Target, a bacterial thioesterase-like protein: MTLPETHLTVKSEWIDHNGHMNVAFYVLAFDQATDQVYETWGLGLDYPDREQHSIFTIGMNVDYLSEAFQGDPLRVETQLIDMDHKRIHYLHSMYHATGNQLLARNECLCMNIDLATRRSASFPASVIALLNPVMTEHRQLAPPANVGRLLEIRKDSAAVK

Starting design, a 93-residue minibinder: MPRRRLRGLELSLRVRVNRRGEVEILDARSNRPIRPEDYEVRVIYSQIFEFRGFRFRNSLIQIRFPETGDALLFRFSSLDDDFEVQINVRRVF

A model of the two together, with the target as the first chain:
Amino acid sequence: MTLPETHLTVKSEWIDHNGHMNVAFYVLAFDQATDQVYETWGLGLDYPDREQHSIFTIGMNVDYLSEAFQGDPLRVETQLIDMDHKRIHYLHSMYHATGNQLLARNECLCMNIDLATRRSASFPASVIALLNPVMTEHRQLAPPANVGRLLEIRKDSAAVK
Amino acid sequence: MPRRRLRGLELSLRVRVNRRGEVEILDARSNRPIRPEDYEVRVIYSQIFEFRGFRFRNSLIQIRFPETGDALLFRFSSLDDDFEVQINVRRVF
Repeated sequence: MTLPETHLTVKSEWIDHNGHMNVAFYVLAFDQATDQVYETWGLGLDYPDREQHSIFTIGMNVDYLSEAFQGDPLRVETQLIDMDHKRIHYLHSMYHATGNQLLARNECLCMNIDLATRRSASFPASVIALLNPVMTEHRQLAPPANVGRLLEIRKDSAAVK
Repeated sequence: MPRRRLRGLELSLRVRVNRRGEVEILDARSNRPIRPEDYEVRVIYSQIFEFRGFRFRNSLIQIRFPETGDALLFRFSSLDDDFEVQINVRRVF
């Protein structure tokens, strides 16, 4: 199986004075990957109107590991790391598309919010129906290294060996 | 003696939006506010919708720290002043 992918090219407006992709725009690329997977997970732009819920980012790690240059082809892969009834934890990994060099990572922890109550709430059944197969499939992959720094879904520390 | 070749940069921030729609940033370790003059905020785009008289906003926000030259972009969702994002950054280069 393959992880969801987002492909993009480093734009000229993303370049700093040294000809390198400004680190702030690494996250713009990650945001595009987020939009793409959210559409398939039932968490896209219509989610508030459809379910009166929204998905809020409550934590984010960004690791900038190597430089990128104007015109570089980028591939962002997304892995759903963990979920429960109201939270998702996922990782975007950005690679240079021709050499597979890892350039950056963006790890996100998000919480489902009921807009009527303005509090966290369980995902609607329609969203769970979309997320559960993704979690089952992605759980089969090797765990990514160095994730969960201050962002993991806490279940019970006694369950960690 | 080399001045700076390559070093890790780590930032840990709590970012929130107050009732006036203003971005506030705290150092997550000390939980102290970062002075507003020490950062610049730019909204790259926003999606705004209303539900039951409340305004919800999903935004891509740029935060820049002129003194250090650091810049961050992140997705931020706001619903009054009760929501915040923990952001941790590590830069090798």

The site combined an exposed target strand, roughly F56 to Y64, with a helix carrying A24, V27, L28, D31 and D35, and a flank around P48, L115 and R118. The starting binder's last strand paired with the target strand through backbone hydrogen bonds. Its sheet lay against the helix, and several phenylalanines reached the flank.

All structures and outcomes here were computed predictions, not measurements. Each candidate was made from the working design, the best one up to that point, and compared with it.

## Candidate 1: Q86→E

Binder Q86, in the pairing strand, made backbone hydrogen bonds to target I58 and M60. With glutamate there, the candidate scored level with the working design and was not kept. Both bonds persisted, and their independence from the side chain probably explained the tolerance.

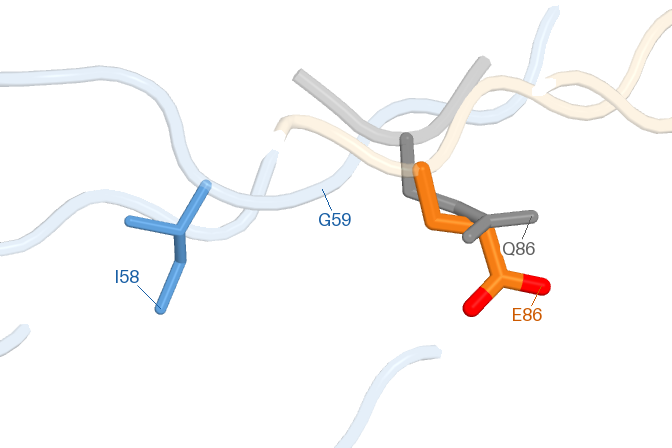
Q86→E beside target I58 and G59, with the old side chain in gray, the new one in orange and target residues in blue. Dashes in these pictures mark polar contacts in a single prediction; the description keeps to bonds found in a majority of the models.

## Candidate 2: R52→K and L73→H

Binder R52 only grazed target A116, while L73 packed against target A24 and V27. Predicted binding was essentially unchanged, and neither replacement was adopted. K52 had no lasting contact and H73 only brushed the helix, suggesting that leucine's packing there was dispensable.

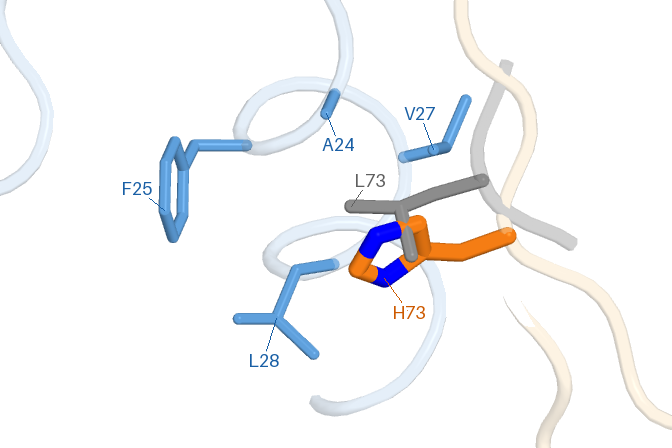
L73→H with target A24, F25, V27 and L28.

## Candidate 3: R90→F and F93→I

Besides pairing with the backbone of target V62 and Y64, binder R90 formed a salt bridge with target D63 and sat near the like-charged R149. Terminal F93 rested on target V23 and Y64 through E67.

The pair brought neither a predicted gain nor a loss and was set aside. F90 kept the backbone bonds and lay against target N61, D63 and R149, while I93 held only L65 and S66. New packing and relief from repulsion may have offset the lost contacts.

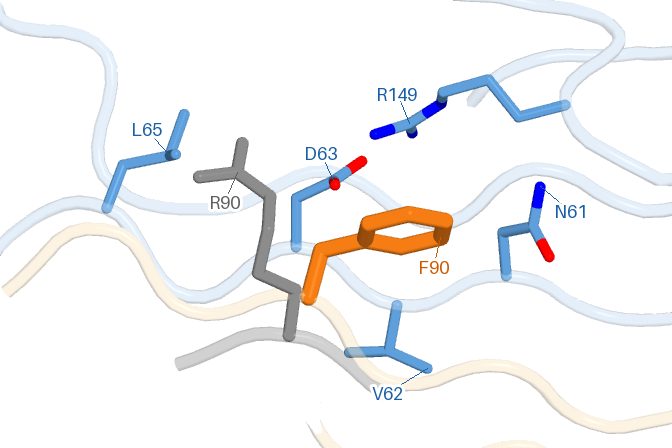
R90→F with target N61, V62, D63, L65 and R149.

## Candidate 4: D81→I and F83→Y

In the binder loop before the pairing strand, D81 had no stable contact and F83 leaned on target F56. This candidate was predicted to bind better and became the working design.

I81 packed against target R118, Y83 stayed on F56, and binder L79 reached target L115. Arginine's long aliphatic stem can support a nonpolar neighbor, so I81 plausibly helped, though the replacements were not tested separately.

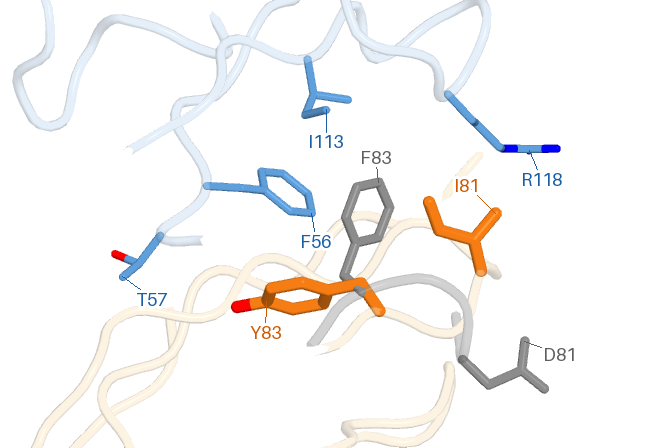
F83→Y and D81→I with target F56, T57, I113 and R118.

## Candidate 5: S77→N and L79→F

Binder S77 and L79 both touched target F56, and L79 also met target L115. The candidate scored below the working design and was dropped. Both new residues kept those contacts, and F79 added target R118. The contacts did not explain the loss, although two larger side chains may have crowded this corner.

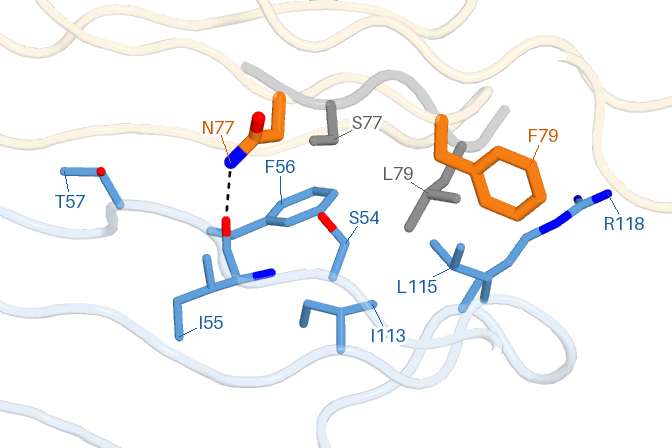
L79→F and S77→N with target S54, I55, F56, T57, I113, L115 and R118.

## Candidate 6: R3→K

Binder R3, near the N terminus, had no steady contact with the target. Lysine left the prediction about where it was, and R3 stayed. K3 was equally detached, as expected for a conservative replacement outside the interface. Elsewhere, the salt bridge from binder D80 to target R118 disappeared without apparent cost.

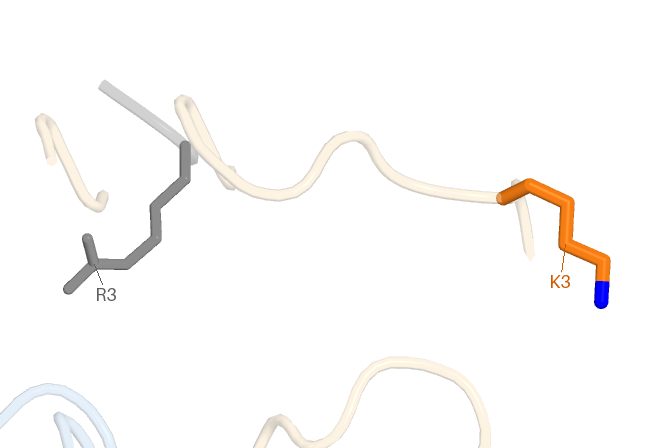
R3→K, with the old binder laid onto the new pose and no target residue near enough to draw.

## Candidate 7: Q47→L and L73→A

Binder Q47 only skimmed target L45, and L73 by now sat on target V27 and L28. The result was a predicted gain, and both replacements entered the working design.

L47 packed on target L45, and A73 still touched V27. Binder I44 also reached target L28, and binder Y45 recovered an earlier hydrogen bond to target D31. Leucine probably suited its nonpolar partner, and alanine may have let the sheet settle against the helix, but their shares were not separable.

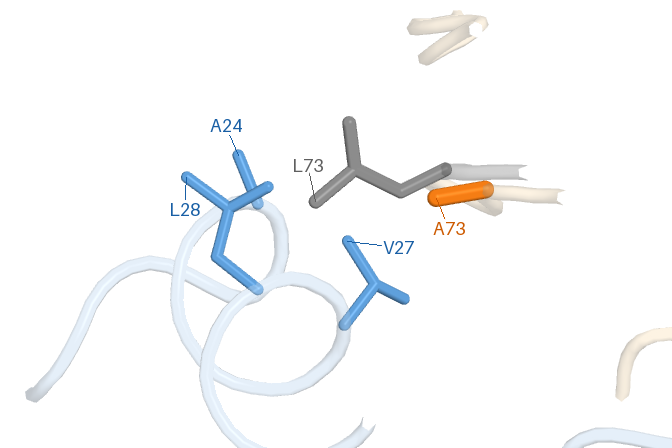
L73→A with target A24, V27 and L28.

## Candidate 8: Y45→I and F51→Y

Binder Y45 packed and hydrogen-bonded against target D31, and F51 contacted target Q52, L115 and A116. Predicted to bind worse, this candidate was discarded. I45, which has no hydroxyl to offer an aspartate, lost steady contact, while Y51 retained only Q52. Removing a hydroxyl from a polar site and adding one near a nonpolar patch could each have hurt.

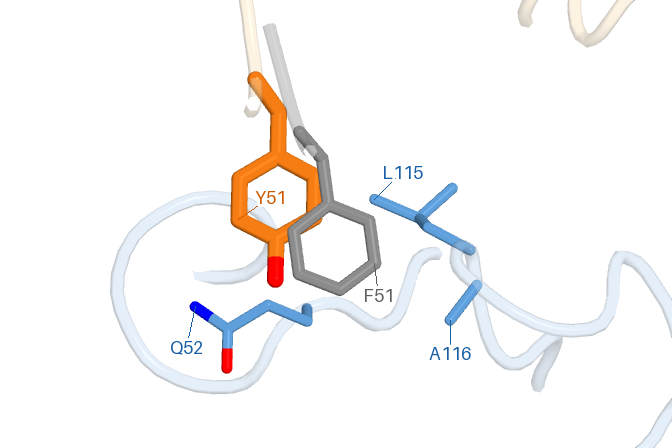
F51→Y with target Q52, L115 and A116.

## Candidate 9: Y83→N

Binder Y83 rested on target F56. Asparagine scored above the working design and was carried forward.

N83 still touched F56, but the binder shifted. Its I44 moved onto target A24 and F25 and its Y45 onto target L28, while L47 left target L45 and F49 left target P48. This lone replacement suggested that a ring was unnecessary at 83, and that a smaller polar residue allowed a better seat on the helix.

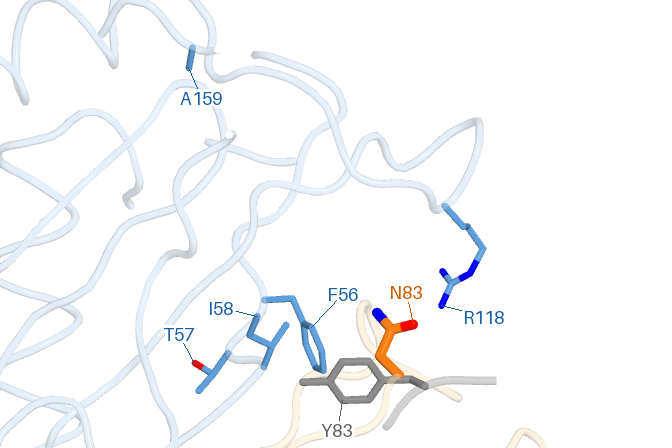
Y83→N with target F56, T57, I58, R118 and A159.

## Candidate 10: R75→A and R90→V

Binder R75 formed salt bridges with target D31 and D35. R90 at this stage contributed only its backbone bonds to target V62 and Y64. A large predicted loss followed, and both arginines stayed.

V90 preserved the backbone pairing, whereas A75 made only glancing contacts. Leaving the acidic pair without a counter-charge was the likelier cause, especially as position 90 had tolerated phenylalanine, but R75→A was never tried alone.

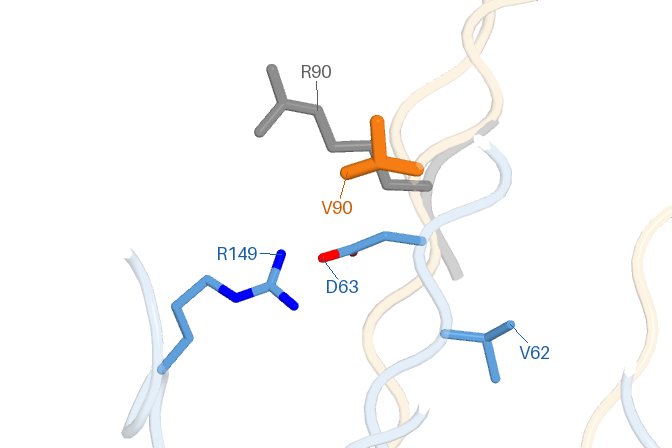
R90→V with target V62, D63 and R149.

## Candidate 11: F54→K and N58→V

Binder F54 lay against target P48, D49 and L115, and binder N58 grazed target L45. The candidate was predicted to bind worse and was not adopted.

K54 gave up that packing and brought a positive charge near target R118, while V58 had no stable contact. The binder shifted, losing the helix contacts its I44 and Y45 had gained in candidate 9. Loss of the ring, perhaps compounded by repulsion, was a plausible cause.

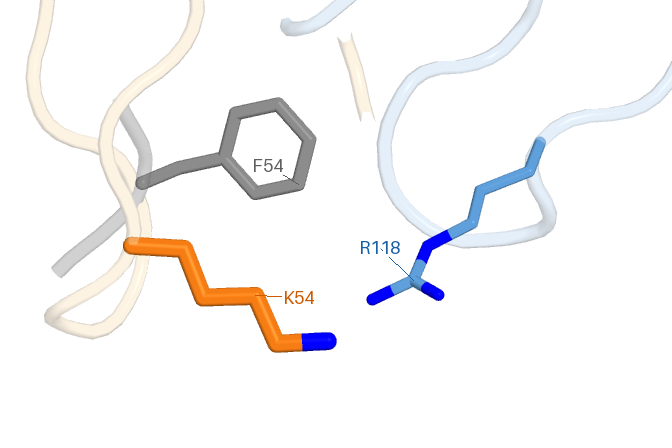
F54→K near target R118, with the old binder laid onto the new pose.

## Candidate 12: F49→I and F93→H

Binder F49 packed on target L45, and F93 covered target Y64 through E67. This pair scored far below the working design and was dropped.

I49 met target P48 instead, H93 lost steady contact, and the pose shifted, again taking binder I44 and Y45 off their helix packing. The more polar histidine may have failed to anchor the strand's end, though I49 could also have contributed.

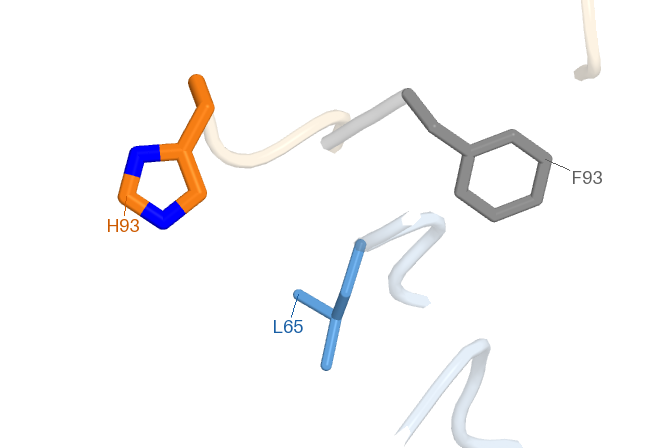
F93→H near target L65, with the old binder laid onto the new pose.

## Candidate 13: N83→L and F93→A

Binder N83 touched target F56, and F93 lay along target Y64 through E67. Predicted binding was far worse, so the working design stood.

L83 stayed on F56, but A93 detached, and the binder shifted out of the same helix contacts. Together with the isoleucine and histidine variants, this suggested a need for nonpolar bulk at 93. Leucine might also have undone the benefit of N83.

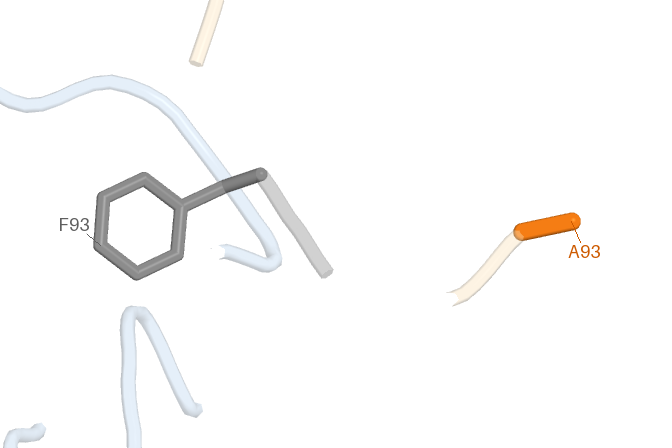
F93→A, with the old binder laid onto the new pose and no target residue within drawing range.

## Candidate 14: I81→R and R91→K

Binder I81 now made a backbone hydrogen bond to target R118, and R91 packed on target Y64. The candidate showed a large predicted loss and was not kept.

K91 held Y64 and added target V23, but R81 lost the bond and only brushed target R119. The pose shifted, and binder I44 and Y45 again lost helix packing. A positive residue beside target arginines seemed more likely to be responsible than the conservative replacement at 91.

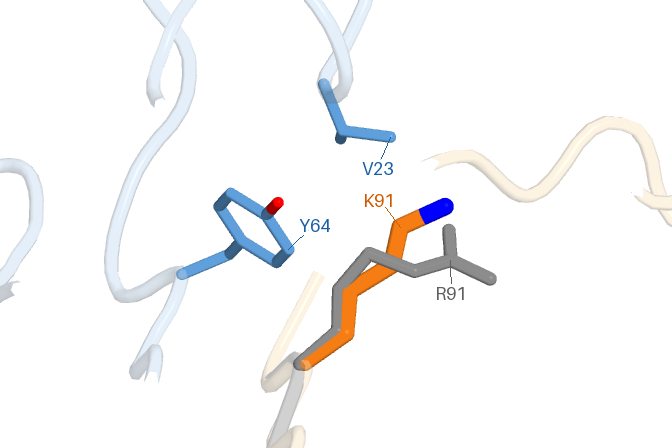
R91→K with target V23 and Y64.

## Candidate 15: F56→K

The binder's own F56 packed against target L45 and P48. Lysine scored below it, and phenylalanine was retained. K56 hardly reached target L45, and the other contacts held. The loss therefore probably came from trading a ring for a flexible, charged chain on a nonpolar patch.

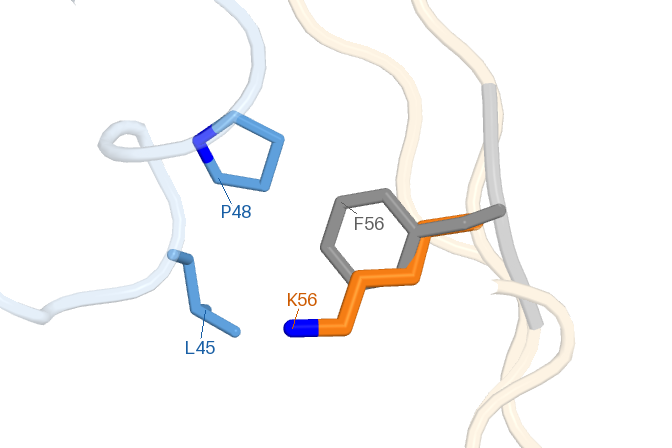
Binder F56→K with target L45 and P48.

## Candidate 16: F54→N and N58→L

Binder F54 contacted target P48, D49 and L115, while binder N58 lightly touched target L45. This was a predicted loss, and neither replacement was kept.

N54 only grazed target R118, L58 got no firmer hold on L45, and the binder shifted away from the helix packing of its I44 and Y45. Since neutral asparagine also accompanied a loss, the missing ring fitted both variants at 54 better than repulsion alone, although position 58 changed each time.

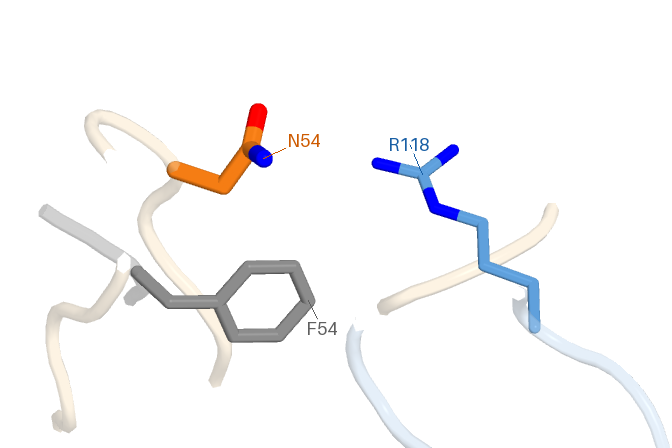
F54→N near target R118, with the old binder laid onto the new pose.

## The final design and what the target favored

Candidate 9 was the best overall, carrying Q47→L, L73→A, D81→I and F83→N, the last by way of tyrosine. It scored far above the start, with a confidently predicted interface.

Final sequence: MPRRRLRGLELSLRVRVNRRGEVEILDARSNRPIRPEDYEVRVIYSLIFEFRGFRFRNSLIQIRFPETGDALAFRFSSLDIDNEVQINVRRVF

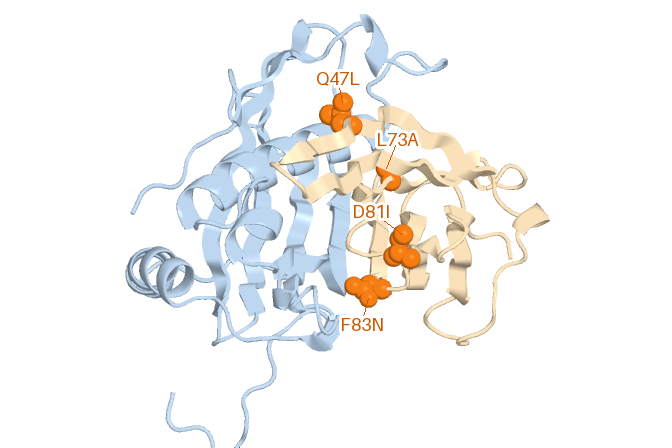
The final complex, with the target in pale blue, the binder in pale orange and side chains that differ from the start as orange spheres.

The predictions favored a binder strand paired with target I58, M60, V62 and Y64 through the backbone of binder positions 86, 88, 90 and 92. Side chains at 86 and 90 had some freedom, while a bulky nonpolar residue at 93 appeared to secure the end.

Against the target helix, they favored binder R75 facing D31 and D35, Y45 bonded to D31, I44 on A24 and F25, and room for a residue as small as alanine at 73. On the flank, they favored binder phenylalanines at 49, 51, 54 and 56 over the surface around target L45 and P48. In the loop, they favored isoleucine at 81 near target R118 and a small polar asparagine at 83 beside target F56.

The predictions argued against removing the counter-charge to the target's acidic pair, placing positive residues near target R118, enlarging binder 77 and 79 together, and giving up nonpolar bulk at binder 54, 56 or 93. Only the preferences at binder 56 and 83 were isolated by single replacements, so the others remained inferences.